Mutating a nanobody against a Ferroplasmaceae dehydrogenase

The target was a dehydrogenase from Ferroplasmaceae, possibly a single domain of it: MSEILEIAKMDPEKRKDEMLKLLGEILKQDDNTKVSTMKNLIMEMSKADDKTYIGLCTTNMTIASSLPDNQLSAFVSLRMRANSELPDDIKSRDMKMIQETLNELPADVKQRMMKFMGN

The starting nanobody, numbered sequentially along its chain, was: QVQLQESGGGLVQPGGSLRLSCIASGRTSSTFEYGWFRQVPGKERTFVSGINGKDDSTYYVNSVKGRFTISRDRAKNTVYLQMNSLKPEDTAVYYCAAFDLKTLKNYWGQGTQVTVSS

The two are predicted to dock like this:
């Protein structure tokens, strides 16, 4: 499914709106289904080039950074659990894309994400 | 494994200064990003200042801008927080944090108490 790749082609504001809808639907699912859906989403993102992948990560992290601490912590946990269950090559690239994204984020978004990563 | 050890906390009067140190040991990397957080009892740990691992650019929460300065000595694997013009609201336990951008892991020190009281 290429829905995420279609979202990636949108301008940043429309991408944010569509990603918010998509993530909202994922968060309505039970805990195990959330992880499976997130893994499938990352698998689809892995079909994109690095610039597109980083753009999607930037959008996700910007949305997540505006959440209350408990919701941001839950989002990070879900995202990293999904990553940890990916095939090695996809997992490694996903880690690299996350790293590149964090290096490019505004400081206020970055420090919010960093607070909860590795927990 | 990475270990962080803070020092330099203490009791100081309003308007005074303290310099916190954080020594990083273990499997550290030149690309680690470092930061300082602080925590008042009963509240969440909050961000104070950070230093980018790639280019050493610095960033601060608004309430400390112009008063606090973060810096690092790469040769000594040490991060500093110079705290000037201290106010009672700066009273907290200060934690050093290291973020490994390659593994996306956080490491925390045990904290050092800073008390600003007349």
């Amino acid at each position: 499914m290429s829905e995420i790749l279609e979202i990636a082609k949108m301008d940043p504001e429309k991408r944010k709106d569509e990603m918010l809808k998509l993530l909202g639907e994922i968060l309505k699912q039970d805990d195990n289904t959330k992880v499976s859906t997130m893994k499938n989403l990352i698998m689809e993102m892995s079909k994109a080039d690095d610039k597109t992948y980083i753009g999607l990560c930037t959008t996700n992290m910007t949305i997540a950074s505006s959440l209350p601490d408990n919701q941001l912590s839950a989002f990070v946990s879900l995202r990293m659990r999904a990553n940890s269950e990916l095939p090695d090559d996809i997992k490694s690239r996903d880690m690299k894309m996350i790293q590149e994204t964090l290096n490019e984020l505004p400081a206020d978004v970055k420090q919010r994400m960093m607070k909860f990563m590795g927990n | 494994q990475v270990q962080l050890q803070e020092s330099g906390g203490g009791l100081v009067q309003p308007g005074g200064s303290l310099r916190l140190s954080c020594i990083a040991s273990g499997r550290t990397s030149s690309t680690f990003e470092y930061g300082w957080f602080r925590q008042v009892p009963g509240k969440e740990r909050t961000f104070v200042s950070g230093i980018n691992g790639k280019d050493d650019s610095t960033y601060y929460v608004n309430s400390v801008k112009g008063r606090f300065t973060i810096s690092r000595d790469r040769a000594k694997n040490t991060v500093y927080l110079q705290m000037n013009s201290l106010k009672p609201e700066d009273t907290a336990v200060y934690y050093c944090a290291a973020f490994d951008l390659k593994t996306l892991k956080n490491y925390w020190g045990q904290g050092t108490q800073v008390t600003v009281s007349s």

Nobody measured binding here; every structure and effect came from a prediction model.

For the first mutant, Y59->R, the model expected binding to fall sharply. In the binder's CDR2, Y59 had rested against the target's A107, whereas the mutant could not be placed reliably. A positive charge may have been unwelcome so near the target's K110.

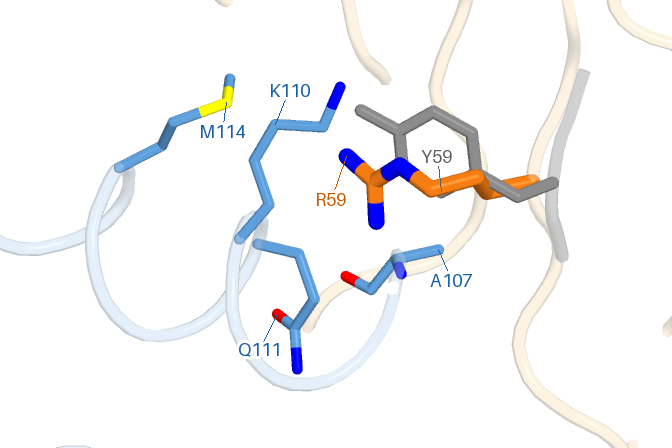
Y59->R laid onto the earlier pose near target A107 and K110, with the old side chain gray, the new one orange and target residues blue. The close-ups each come from a single predicted structure, whose polar contacts are dashed; the description keeps to bonds found in a majority of the models.

Introducing Y59->T and F99->W together decreased predicted affinity. The binder's F99, in CDR3, had nestled against target L102, M114 and M117, a greasy patch well suited to a phenyl ring. Tryptophan may have been too bulky, but the pose was uncertain and the mutations could not be separated.

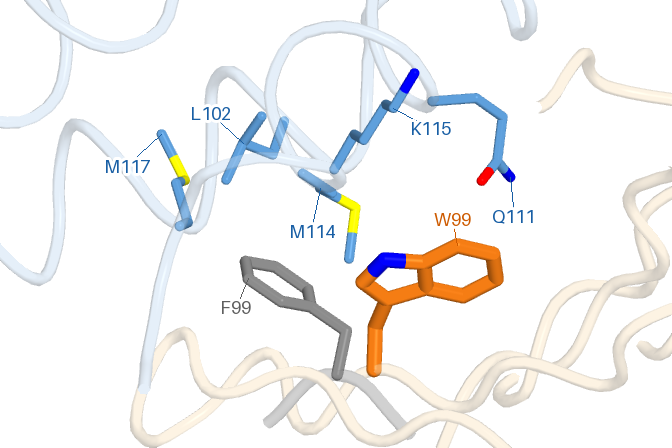
F99->W with target L102, M114 and M117.

Following Y59->N and F99->Y, the modelled complex was much less stable. One mutation shortened the side chain beside target A107, and the other brought a hydroxyl to the greasy patch. No dependable pose emerged to show which mattered.

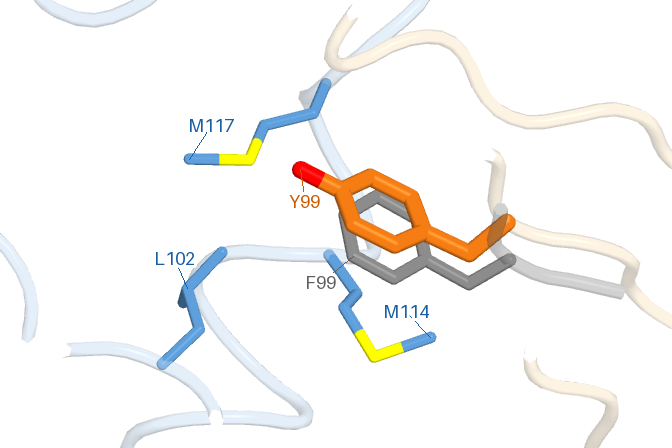
F99->Y with target L102, M114 and M117.

F99->I on its own was classed as reducing predicted affinity, and the binder's placement became uncertain. Isoleucine is hydrophobic too, so the patch probably needed the reach and flat shape of the ring as well.

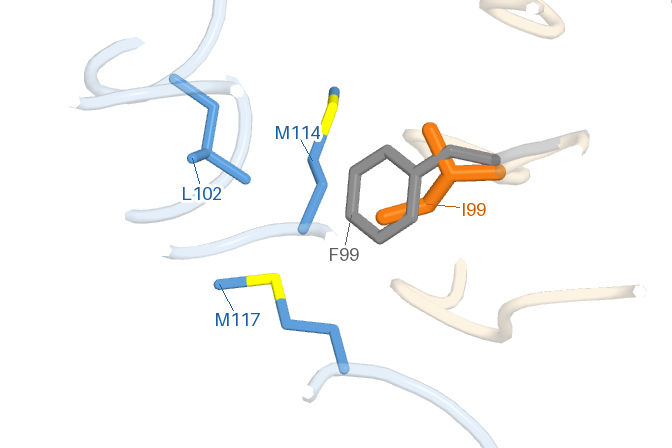
F99->I beside target L102, M114 and M117.

For F99->Y alone, the model expected binding to fall, again without settling on a pose. Burying a hydroxyl among leucine and methionines may have been costly. The drop was smaller than with Y59->N included, suggesting that Y59->N had added to the loss in that pairing.

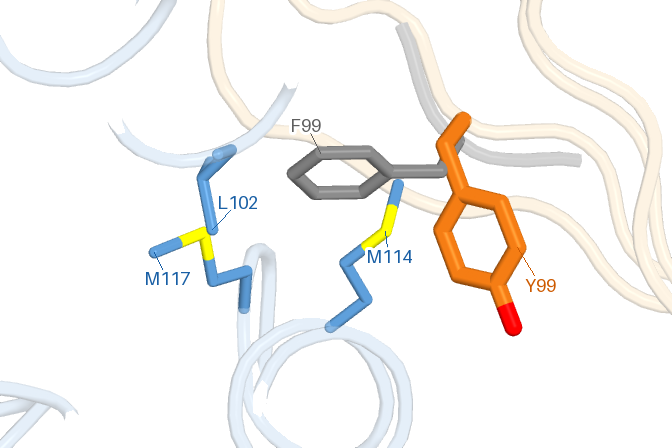
F99->Y beside target L102, M114 and M117.

Introducing N106->L into CDR3 lowered predicted affinity. The binder's N106 had hydrogen-bonded to the backbone of target M114, K115 and M117, where a helix gives way to a loop. A leucine side chain cannot make such bonds, which may explain why no clear pose remained.

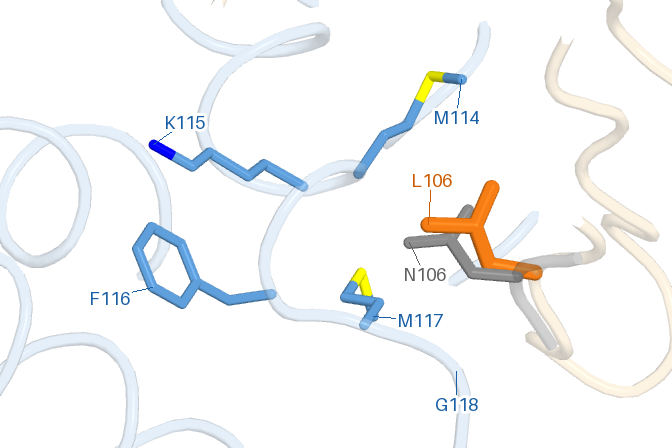
N106->L with target M114 through G118.

Following E33->Q, F99->I and K105->S, the predicted complex was far less stable. In CDR1, the binder's E33 had touched target M114 and formed a salt bridge with K110, while its K105 only grazed target M117 and G118. Removing the negative charge may have compounded the known cost of F99->I, though the pose was too uncertain to tell.

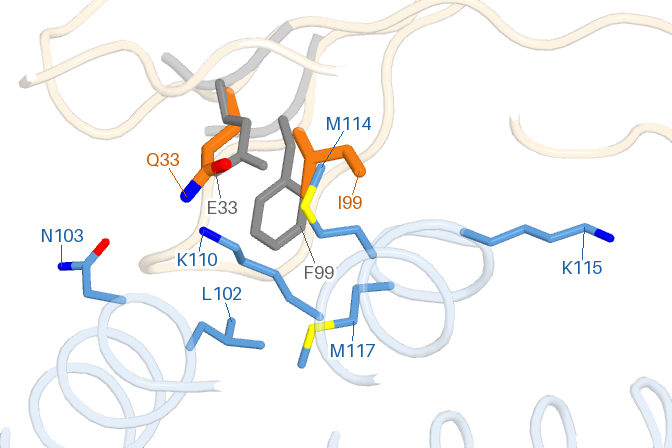
E33->Q and F99->I laid onto the earlier pose, with target L102, K110, M114 and M117.

The next mutant, T103->K, was classed as enhancing predicted affinity and became the running best. The binder's T103, in CDR3, had only brushed target M95, and the lysine found no lasting partner. The contacts did not explain this gain.

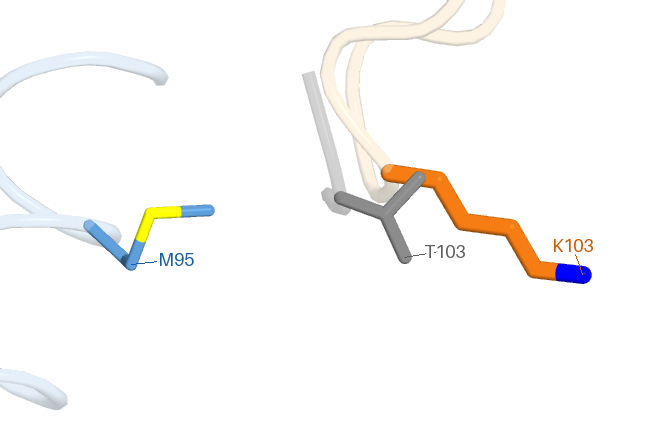
T103->K near target M95.

For F99->Y, L104->I and N106->S, added to that design, the model expected binding to fall steeply. Y99 kept target M114 but lost L102 and M117, and the binder's L101 shifted from target L102 to M114. S106 hydrogen-bonded only to the backbone of target M117. I104 retained leucine's contacts with target M80, M95, I98 and M117, so the other two mutations were the likelier causes.

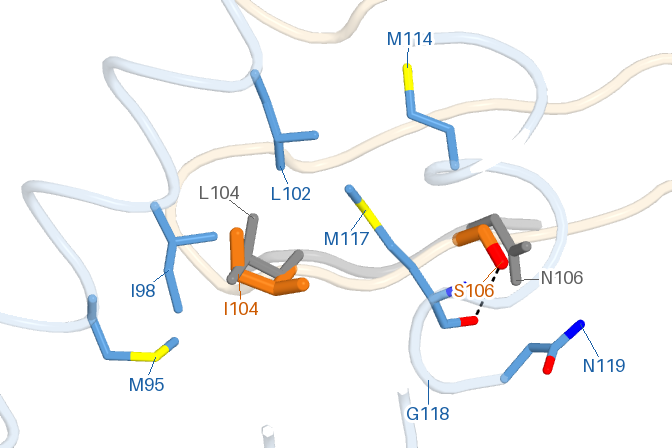
L104->I and N106->S with target M95, I98, M114 and M117.

Introducing N106->W decreased predicted affinity. Tryptophan lay against target M114 and G118 and kept a hydrogen bond to the M114 backbone, but lost those to K115 and M117. The binder's framework residues F37 and R45 also let go of target K115. The large ring seemed to have shifted the binder, and new contacts elsewhere, including binder N52 with target N103, did not compensate.

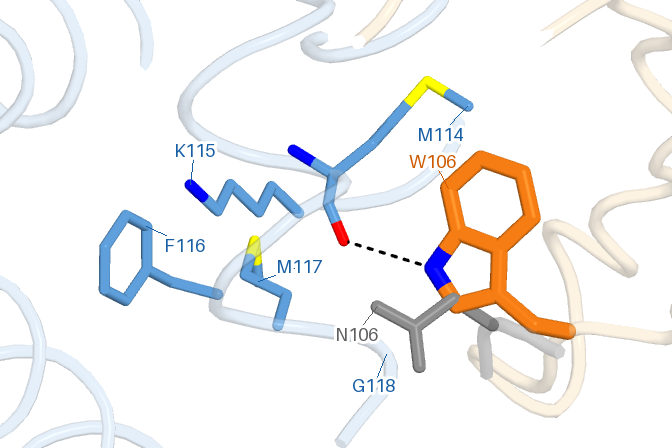
N106->W with target M114 through G118.

Following Y59->N and L101->Y, the modelled complex was more stable, and this mutant became the running best. N59 still touched target A107. In CDR3, L101 had contacted only target L102, whereas Y101 also reached N103 and made a backbone hydrogen bond with Q99. The binder's E33 gained a hydrogen bond to target Q111, while its N106 traded three hydrogen bonds for packing against target M114, keeping its backbone link to M117. Tyrosine's wider reach was a plausible source of the gain, but it was not tested alone.

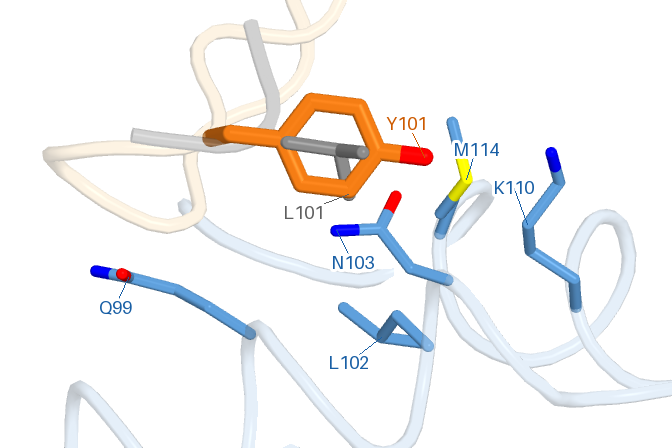
L101->Y with target Q99, L102 and N103.

The mutant carrying Y101->L and N106->A was classed as strongly reducing predicted affinity. Leucine touched target L102 and M114 but gave up Q99 and N103. Alanine kept the backbone bond to target M117 but no longer reached M114, and the binder's F99 lost target L102 and M117. Shrinking both side chains apparently loosened the packing between them.

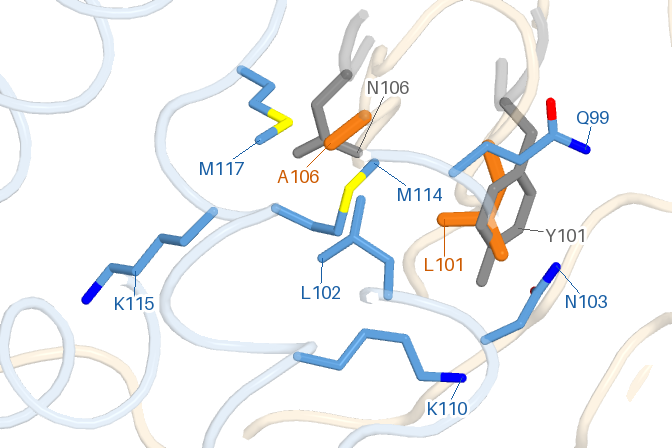
Y101->L and N106->A with target Q99, L102, N103, M114 and M117.

For E33->D, Y34->M and N52->E, the model expected binding to rise, and all three were carried into the running best. D33 kept the salt bridge to target K110 and the contact with M114, but lost the hydrogen bond to Q111. In CDR2, N52 had only skimmed the target, whereas E52 formed a second salt bridge to K110. The binder's Y101 now hydrogen-bonded to that lysine too, and its K102 and L104 engaged target Q99. Position 34 made no consistent contact before or after. Surrounding the lysine with oxygen atoms probably helped, though no mutation could claim the credit alone.

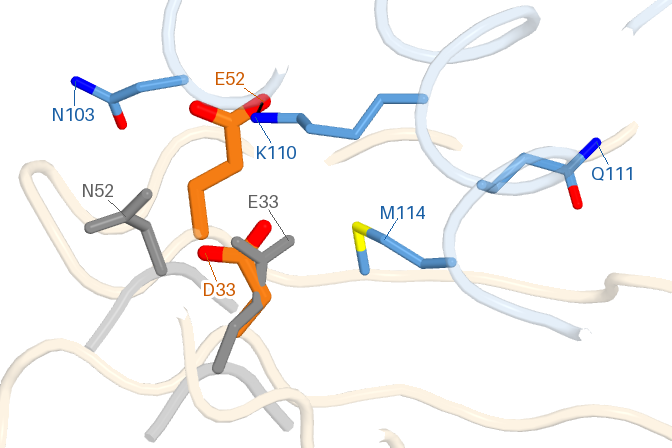
E33->D and N52->E with target N103, K110, Q111 and M114.

Introducing T31->N, N59->Y and Y101->L lowered predicted affinity. Position 31, in CDR1, stayed clear of the target. Y59 added target Q111 to its A107 contact, and the binder's N106 swapped its M114 packing for its earlier hydrogen bonds. L101 still touched target L102 and N103 but lost the hydrogen bonds to Q99 and K110, which may have outweighed those gains.

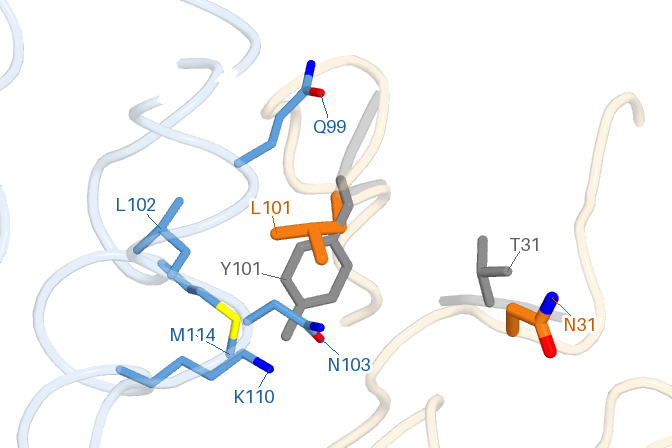
Y101->L and T31->N with target Q99, L102, N103 and K110.

Following L104->W and K105->Y, the predicted complex was much less stable, and its arrangement was unclear. The binder's L104 had sat among target M80, M95, I98 and Q99, with its backbone bonded to G118, and its K105 had leaned on G118. Two large rings may have overcrowded this end of the site.

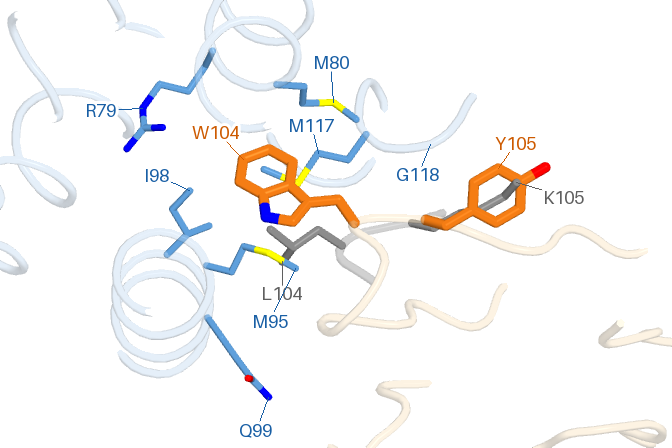
L104->W and K105->Y with target M80, M95, I98, Q99 and G118.

L104->D alone was classed as strongly reducing predicted affinity, with no trustworthy pose. Aspartate would bring a charge among target M80, M95 and I98, which offer it no partner. Shedding its water there was presumably expensive, on top of losing leucine's packing.

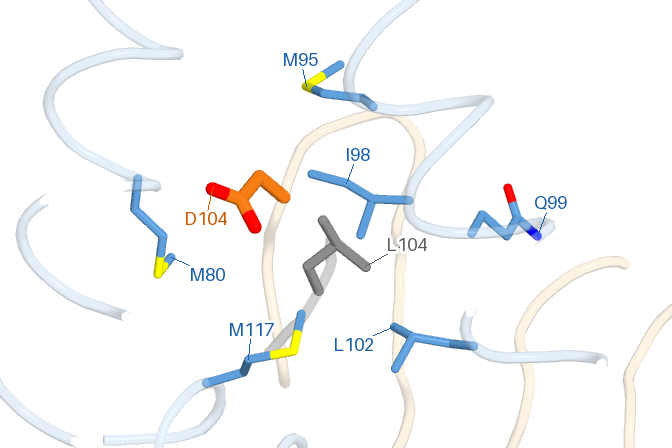
L104->D with target M80, M95 and I98.

For K54->R, Y101->L and N106->Q, the model expected binding to fall sharply and could not position the binder with confidence. In CDR2, K54 had hydrogen-bonded to the backbone of target N103. The mutant altered that donor, removed the hydroxyl at 101 and lengthened the side chain beside target M114. Any of these could have contributed.

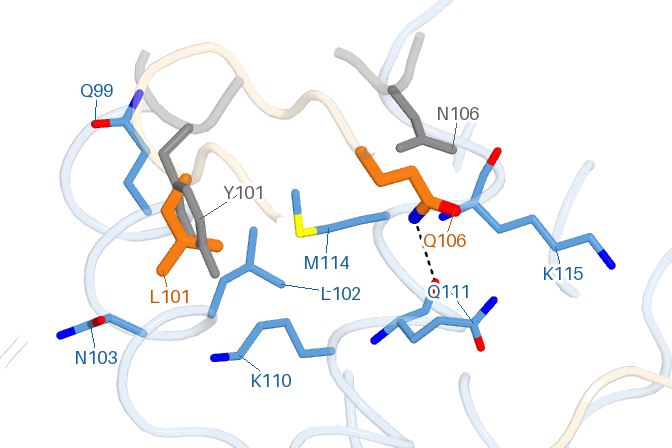
Y101->L and N106->Q with target Q99, L102, N103, K110 and M114.

The best design overall carried E33->D, Y34->M, N52->E, Y59->N, L101->Y and T103->K. It had a confidently modelled interface and was predicted to bind far better than the start: QVQLQESGGGLVQPGGSLRLSCIASGRTSSTFDMGWFRQVPGKERTFVSGIEGKDDSTNYVNSVKGRFTISRDRAKNTVYLQMNSLKPEDTAVYYCAAFDYKKLKNYWGQGTQVTVSS

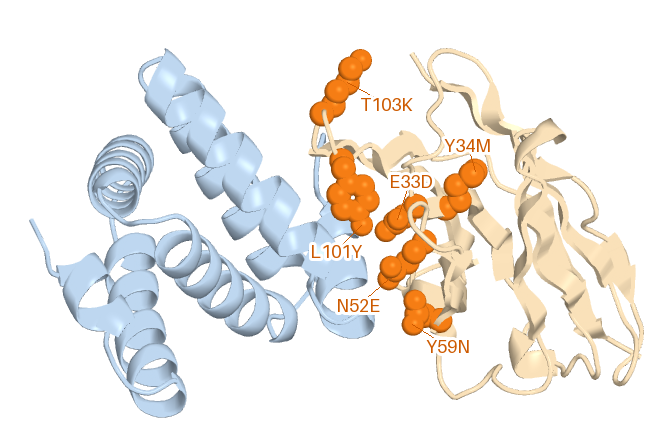
The whole final complex, with the target pale blue, the binder pale orange and side chains that differ from the start as orange spheres.

So what did this target want? The predictions favored two hydrophobic anchors in the binder's CDR3: phenylalanine at 99 against target L102, M114 and M117, and leucine at 104 among target M80, M95 and I98. Beside them, they favored acidic residues at 33 and 52 and tyrosine at 101, all meeting target K110, although these gains came in combinations. Asparagine was preferred at 106, where it could either hydrogen-bond to the target's backbone or lie against M114. Lysine at 103 was favored for no visible reason, and position 59 accepted tyrosine or asparagine depending on its company. The framework's F37, R45 and W108 met target K115, and its F47 met target Q111.

The predictions argued against arginine at 59, against isoleucine or tyrosine at 99, against aspartate at 104, and against leucine or tryptophan at 106. Every combination that put tryptophan at 99 or 104, or returned 101 to leucine, also fared worse in the model.